# Mutating a minibinder against a KTSC domain-containing protein

The target is a KTSC domain-containing protein.

Target sequence: MEPRWTHLTSSLLEAVAYDPAERRLRIRFRSGAIYDYDGVPPVVYDELLAAPSKGGYFSEYIRPEYSYRRVRGAEEGMPTTAR

Starting binder: SLADQIAYYFKLLGENVGNPEAQEEIAQKLLELLKELEKEADPKTFEAFKKSIAKKFGIPVKNVDDLKVVLINIKSEEGVDEFFMTLIDYFNMV

Folding the sequences together gives this model.
Amino acid sequence: MEPRWTHLTSSLLEAVAYDPAERRLRIRFRSGAIYDYDGVPPVVYDELLAAPSKGGYFSEYIRPEYSYRRVRGAEEGMPTTAR
Amino acid sequence: SLADQIAYYFKLLGENVGNPEAQEEIAQKLLELLKELEKEADPKTFEAFKKSIAKKFGIPVKNVDDLKVVLINIKSEEGVDEFFMTLIDYFNMV
């Protein structure tokens, strides 16, 4: 099944998409920028979704811990899952 | 809302990196919004944010007006994103 964008209730994060096979977390920021975060365990994705402050969780547990790249061009909005 | 307007102008800034006149105009709008944020934010949090920006971009930030100097000197989309993510670091936890 392809994951879809999960919209967040957050002042600064718009949506996320997670590929568990690749352990890749894609984040769309409310500024329109999209970043992929590599090696994100499924439990971290679940905790982000459950966090009372999505931006707070991102800032504390994701931004400093995982390598990332900015997603550009035709890759924007593409599903992140292989399964 | 203030968050929506900030996000919109960061989008525009990213689209206009490398165009000095557009970047200046967008940075002025962002400065106005950042002054509104300063009025509503915890003062210690806003001070910490200014120090983090100054460290990350290598430009002194004594007062909120100096944030415009940082914004006009950003040379890449990644730099724009770093500034915006630093806002998340300090103000999405309030």

Nothing here is measured in a lab: every structure and every effect comes from computational prediction.

## The binder's tail and first helix

Introducing M93F into the binder greatly increases its predicted affinity. M93, in the C-terminal tail, has no lasting contact with the target. F93 rests against target L12, and the backbones of both F93 and V94 now hydrogen-bond to target S11. The ring probably anchors a loose tail against this loop. This mutant becomes the current lead.

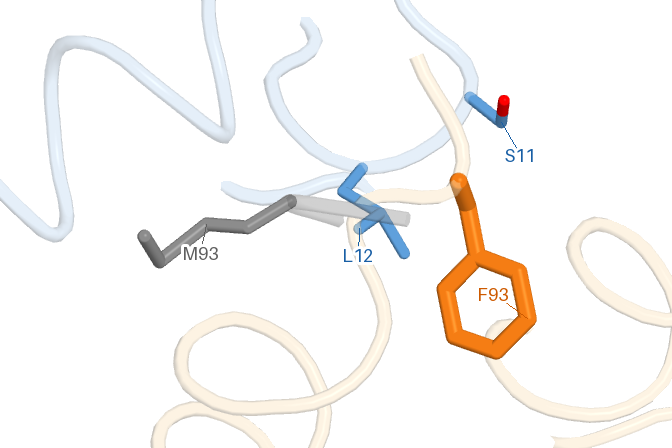
M93F near target S11 and L12, with the old binder laid onto the new pose; the old side chain is gray, the new one orange and target residues blue. Dashes in these pictures mark polar contacts in a single prediction; the description keeps to bonds found in a majority of the models.

Relative to the current lead, A7D greatly weakens the predicted association and is dropped. A7, in helix 1, lies against target R30. Aspartate might seem a natural partner for arginine, but the mutant has no reliable binding pose. The spot may be too tight for a larger, charged group.

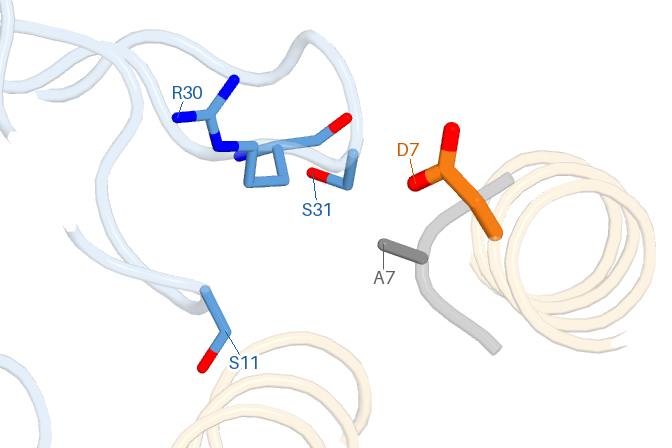
A7D beside target S11, R30 and S31.

D81Y+F93Y is worth a look, because it severely impairs predicted binding. In the lead, D81 of helix 5 hydrogen-bonds to target Y35 and forms a salt bridge with target R70, which tyrosine cannot replace. That loss is a plausible cause, but with two mutations and no trustworthy pose, neither can be singled out. The lead stands.

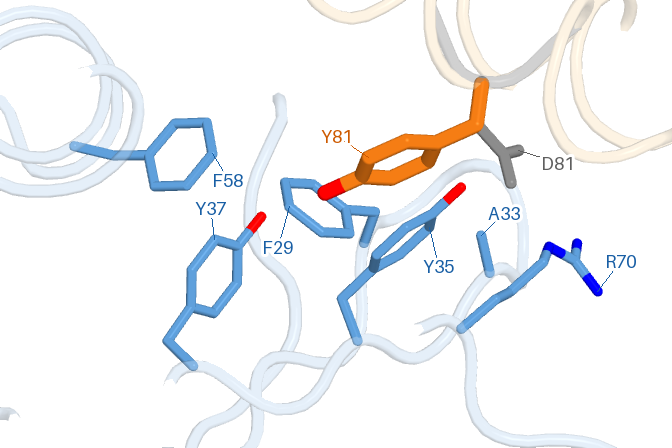
D81Y, laid onto the earlier design's pose, with target F29, Y35, Y37 and R70.

Introducing K11R+N92F sharply decreases predicted affinity. Binder R11 meets target S31 just as lysine does, while tail residue 92 goes from grazing target S53, G55 and G56 to a backbone hydrogen bond with target S11. The tail gains other contacts, but binder F84 and I88 both lose target F29, and I88 loses target G55. A rearranged tail may be unseating helix 5, though neither mutation is isolated. Neither is kept.

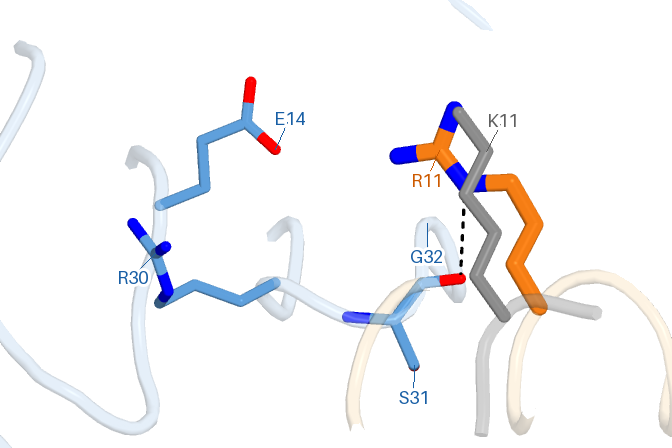
K11R with target E14, R30, S31 and G32.

Relative to the current lead, V94D does not appreciably alter the predicted association. The terminal valine hydrogen-bonds to target S11 through its backbone. Aspartate bonds to target S10 and the backbones of S11, K54 and G55, while binder F84 loses target F29. Gains and losses may cancel, and the lead keeps V94.

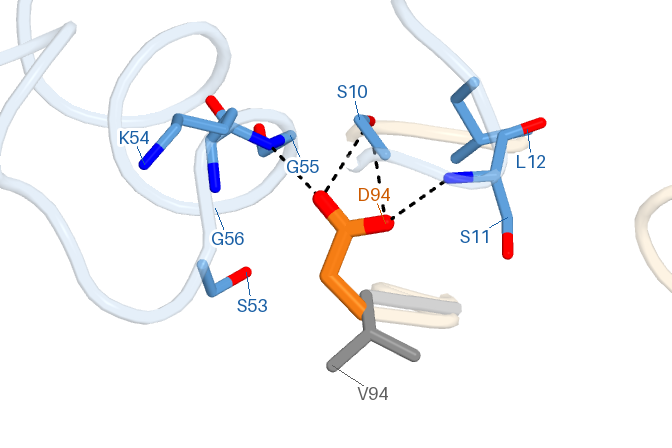
V94D among target S10, S11, S53, K54 and G55.

## Helix 5 and the target's hydrophobic patch

F84Y deserves a look, because it badly impairs predicted binding. F84, in helix 5, sits against target L12, F29 and S31. Tyrosine retains only S31, and binder I88 loses target G55. In this lead, the added hydroxyl seems to pull the ring off the hydrophobic patch. The mutant is set aside.

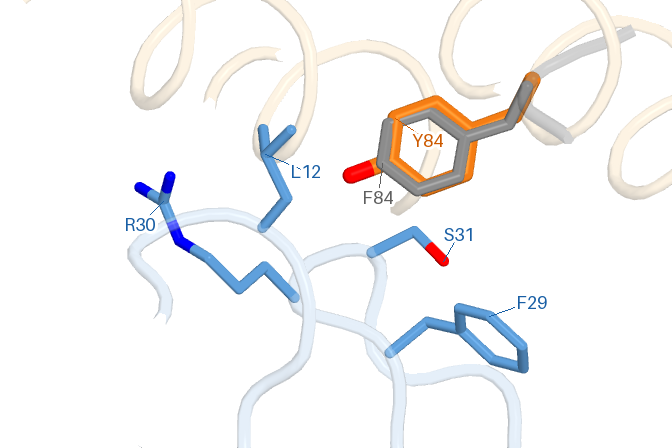
F84Y beside target L12, F29, R30 and S31.

Introducing I88G increases predicted affinity. I88, a turn further along helix 5, contacts target L12, F29 and G55, with a backbone hydrogen bond to S59. Glycine only brushes L12 and S59. Binder F84 also loses target F29, F93 loses target L12, and V94 loses its backbone-to-backbone bond with target S11. These losses do not explain the gain, though removing bulk may let the helix end settle differently. This is now the current lead.

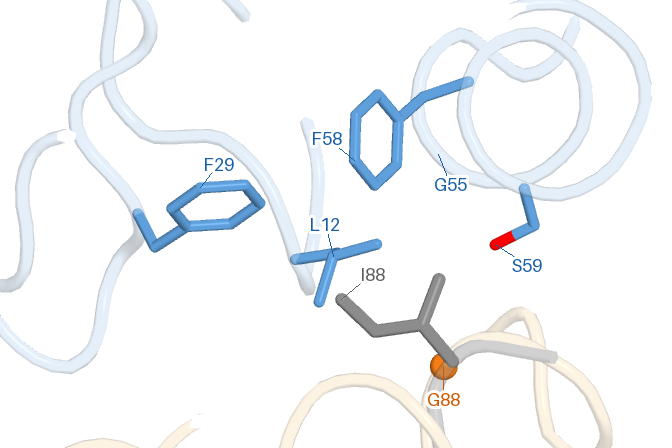
I88G with target L12, F29, G55, F58 and S59.

## The target's arginines and nearby loops

Relative to the current lead, E82D weakens the predicted association and is not kept. Either acid at this helix 5 position forms a salt bridge with target R63, so the contacts offer no explanation. Aspartate's shorter reach or lower helix propensity could be responsible.

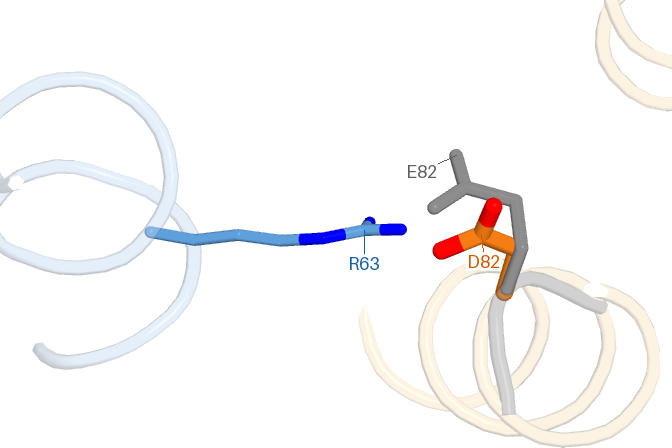
E82D next to target R63.

A7S+E77Y is worth a look, because it strongly impairs predicted binding. Binder S7 stays against target R30 and adds a hydrogen bond to the target's S11 backbone. Y77, in helix 5, lies against target R70 and R72 but gives up glutamate's salt bridges to both. Lost charge pairing is a likely cost, although serine may contribute too. Both are discarded.

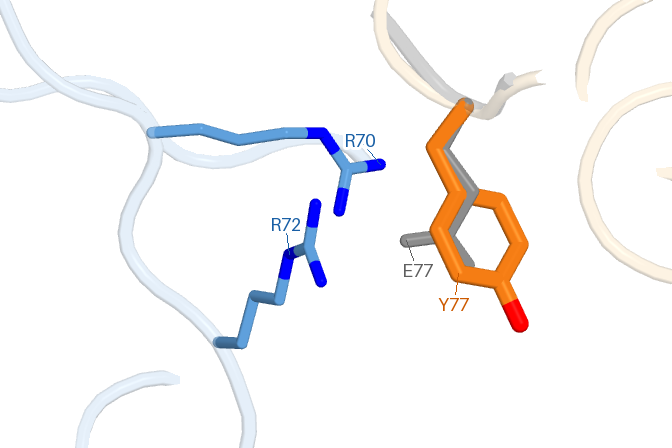
E77Y with target R70 and R72.

Introducing A3L leaves predicted affinity about the same. Leucine turns a glancing contact between helix 1 and target S11 into real packing, while binder N92 loses its hydrogen bond to target S53. Covering a small polar residue may simply earn little. The lead keeps A3.

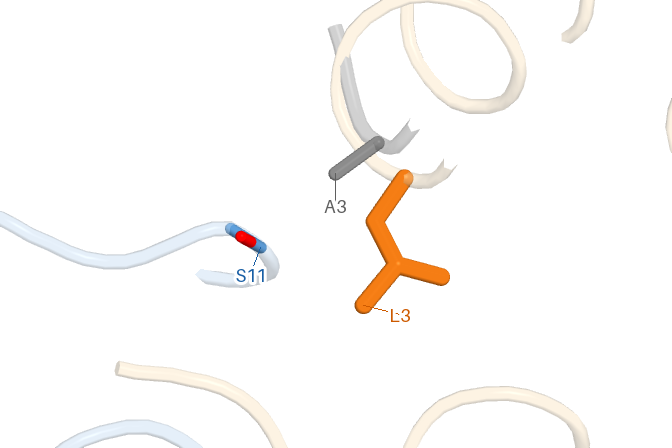
A3L beside target S11.

Relative to the current lead, E78Y greatly weakens the predicted association. E78, in helix 5, lies against target R70 and pairs with R72. Tyrosine keeps the R70 contact and adds packing on target Y35 and a hydrogen bond to the R70 backbone, but loses the salt bridge. Charge appears to matter more than contact area here, and E78 stays.

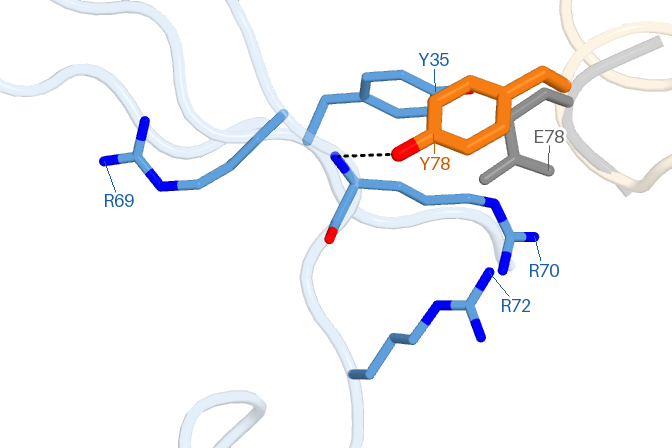
E78Y with target Y35, R69, R70 and R72.

F84W merits a look, because it severely impairs predicted binding. In the current lead, F84 touches target L12, R30 and S31. Tryptophan keeps all of these and adds F29, so the contacts alone do not account for the drop. The double ring may be too bulky to sit comfortably. It is not adopted.

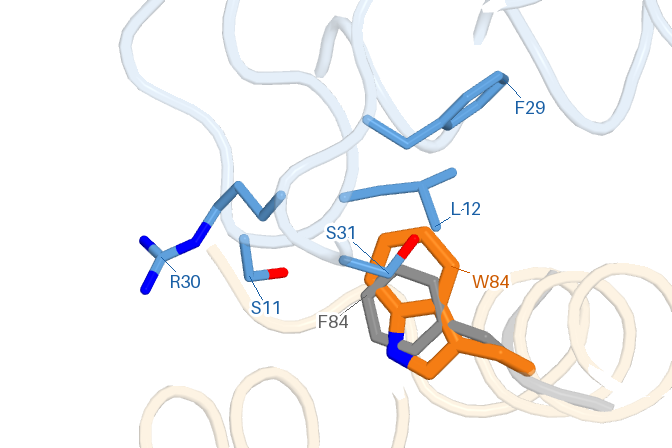
F84W among target S11, L12, F29, R30 and S31.

Introducing A7K sharply decreases predicted affinity and is rejected. Alanine's contact with target R30 gives way to no dependable pose at all. Lysine could repel the arginine, but since aspartate fares badly too, limited room is the simpler inference.

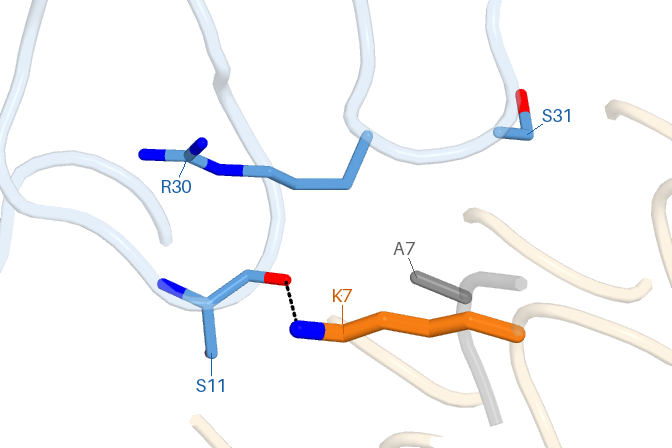
A7K near target S11, R30 and S31.

## The end of helix 5 and the tail

Relative to the current lead, M85V+N92L weakens the predicted association. M85, in helix 5, reaches target F29, Y35 and R63, and the shorter valine misses Y35. In the tail, leucine trades N92's hydrogen bond to target S53 for a faint touch on target S11. Either loss could matter, and neither mutation is kept.

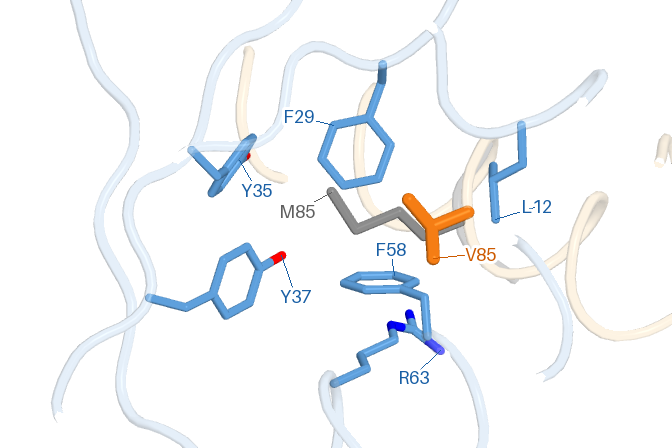
M85V with target L12, F29, Y35, F58 and R63.

F93Y is worth a look, because it improves predicted binding. Both rings lie against target S11, so no new contact explains the gain. A hydroxyl may suit the polar surroundings of this lead's tail. The mutant, carrying G88 and Y93, becomes the current lead.

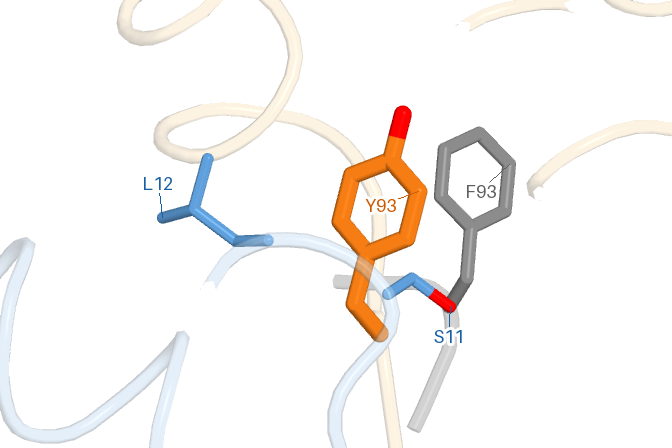
F93Y beside target S11 and L12.

Introducing F84Y+V94D increases predicted affinity, and both mutations join the lead. Y84 holds target L12 and S31 but releases R30. Where V94 only skims target T9 and P52, D94 hydrogen-bonds to target S10, S11 and S53 and to the backbones of S11, K54 and G55. Binder T86 gains a hydrogen bond to target R63, while D89 stops packing against it.

The serine hydroxyls and the backbone amides at the start of a target helix are natural partners for a carboxylate. Yet in the earlier lead, V94D alone is neutral and F84Y alone is very costly. The gain may depend on their pairing or on G88 and Y93, so neither earns the credit alone.

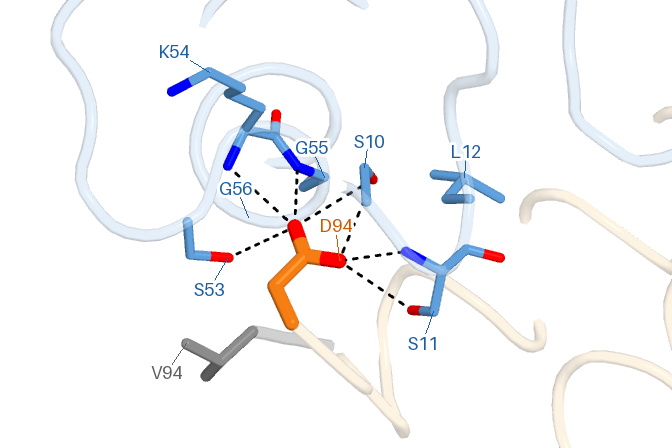
V94D with target S10, S11, S53, K54 and G55.

Relative to the current lead, Y93F leaves the predicted association essentially unaltered. Phenylalanine still rests on target S11 but loses the backbone hydrogen bond to it. Binder D94 lets go of the target's K54 backbone, and D89 again packs against target R63. The hydroxyl seems to matter less in this setting, perhaps because D94 now secures the tail. Y93 stays.

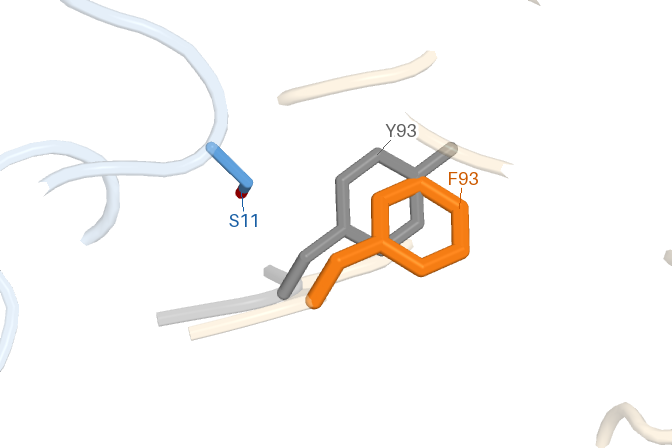
Y93F next to target S11.

## What the target wants

The best design carries F84Y+I88G+M93Y+V94D. It has a confidently modelled interface and is predicted to bind far better than the starting binder.

Final binder: SLADQIAYYFKLLGENVGNPEAQEEIAQKLLELLKELEKEADPKTFEAFKKSIAKKFGIPVKNVDDLKVVLINIKSEEGVDEFYMTLGDYFNYD

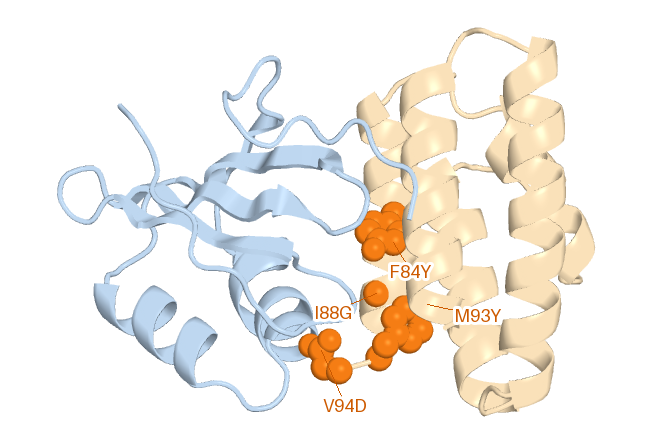
The final complex, with the target pale blue, the binder pale orange and side chains that differ from the start as orange spheres.

The predictions favor an acidic helix 5 facing the target's arginines: binder E77 pairs with R70 and R72, D81 with R70, and E82 and D89 with R63. E78 is also worth keeping, although its salt bridge is absent from the final model. Every mutant placing tyrosine at 77, 78 or 81 fares much worse, with only E78Y tested alone, and position 82 prefers glutamate to aspartate.

At the target's hydrophobic patch, the predictions favor a single ring at binder position 84 against L12 and glycine over isoleucine at 88. Avoid tryptophan at 84, and treat tyrosine there as supported only alongside G88, Y93 and D94. M85 spans target F29, Y35 and R63 and is best retained, though it is never varied alone.

In helix 1, the predictions favor alanine at binder position 7 against target R30, and disfavor either charge there. In the tail, they favor an aromatic residue at 93 against target S11 and, in the final combination, aspartate at 94 among the target's serines and backbone amides. Both mutants with a hydrophobic residue at 92 fare worse, though each carries a second mutation. Added contacts alone are a poor guide on this target, and a mutation's predicted effect can change when the lead does.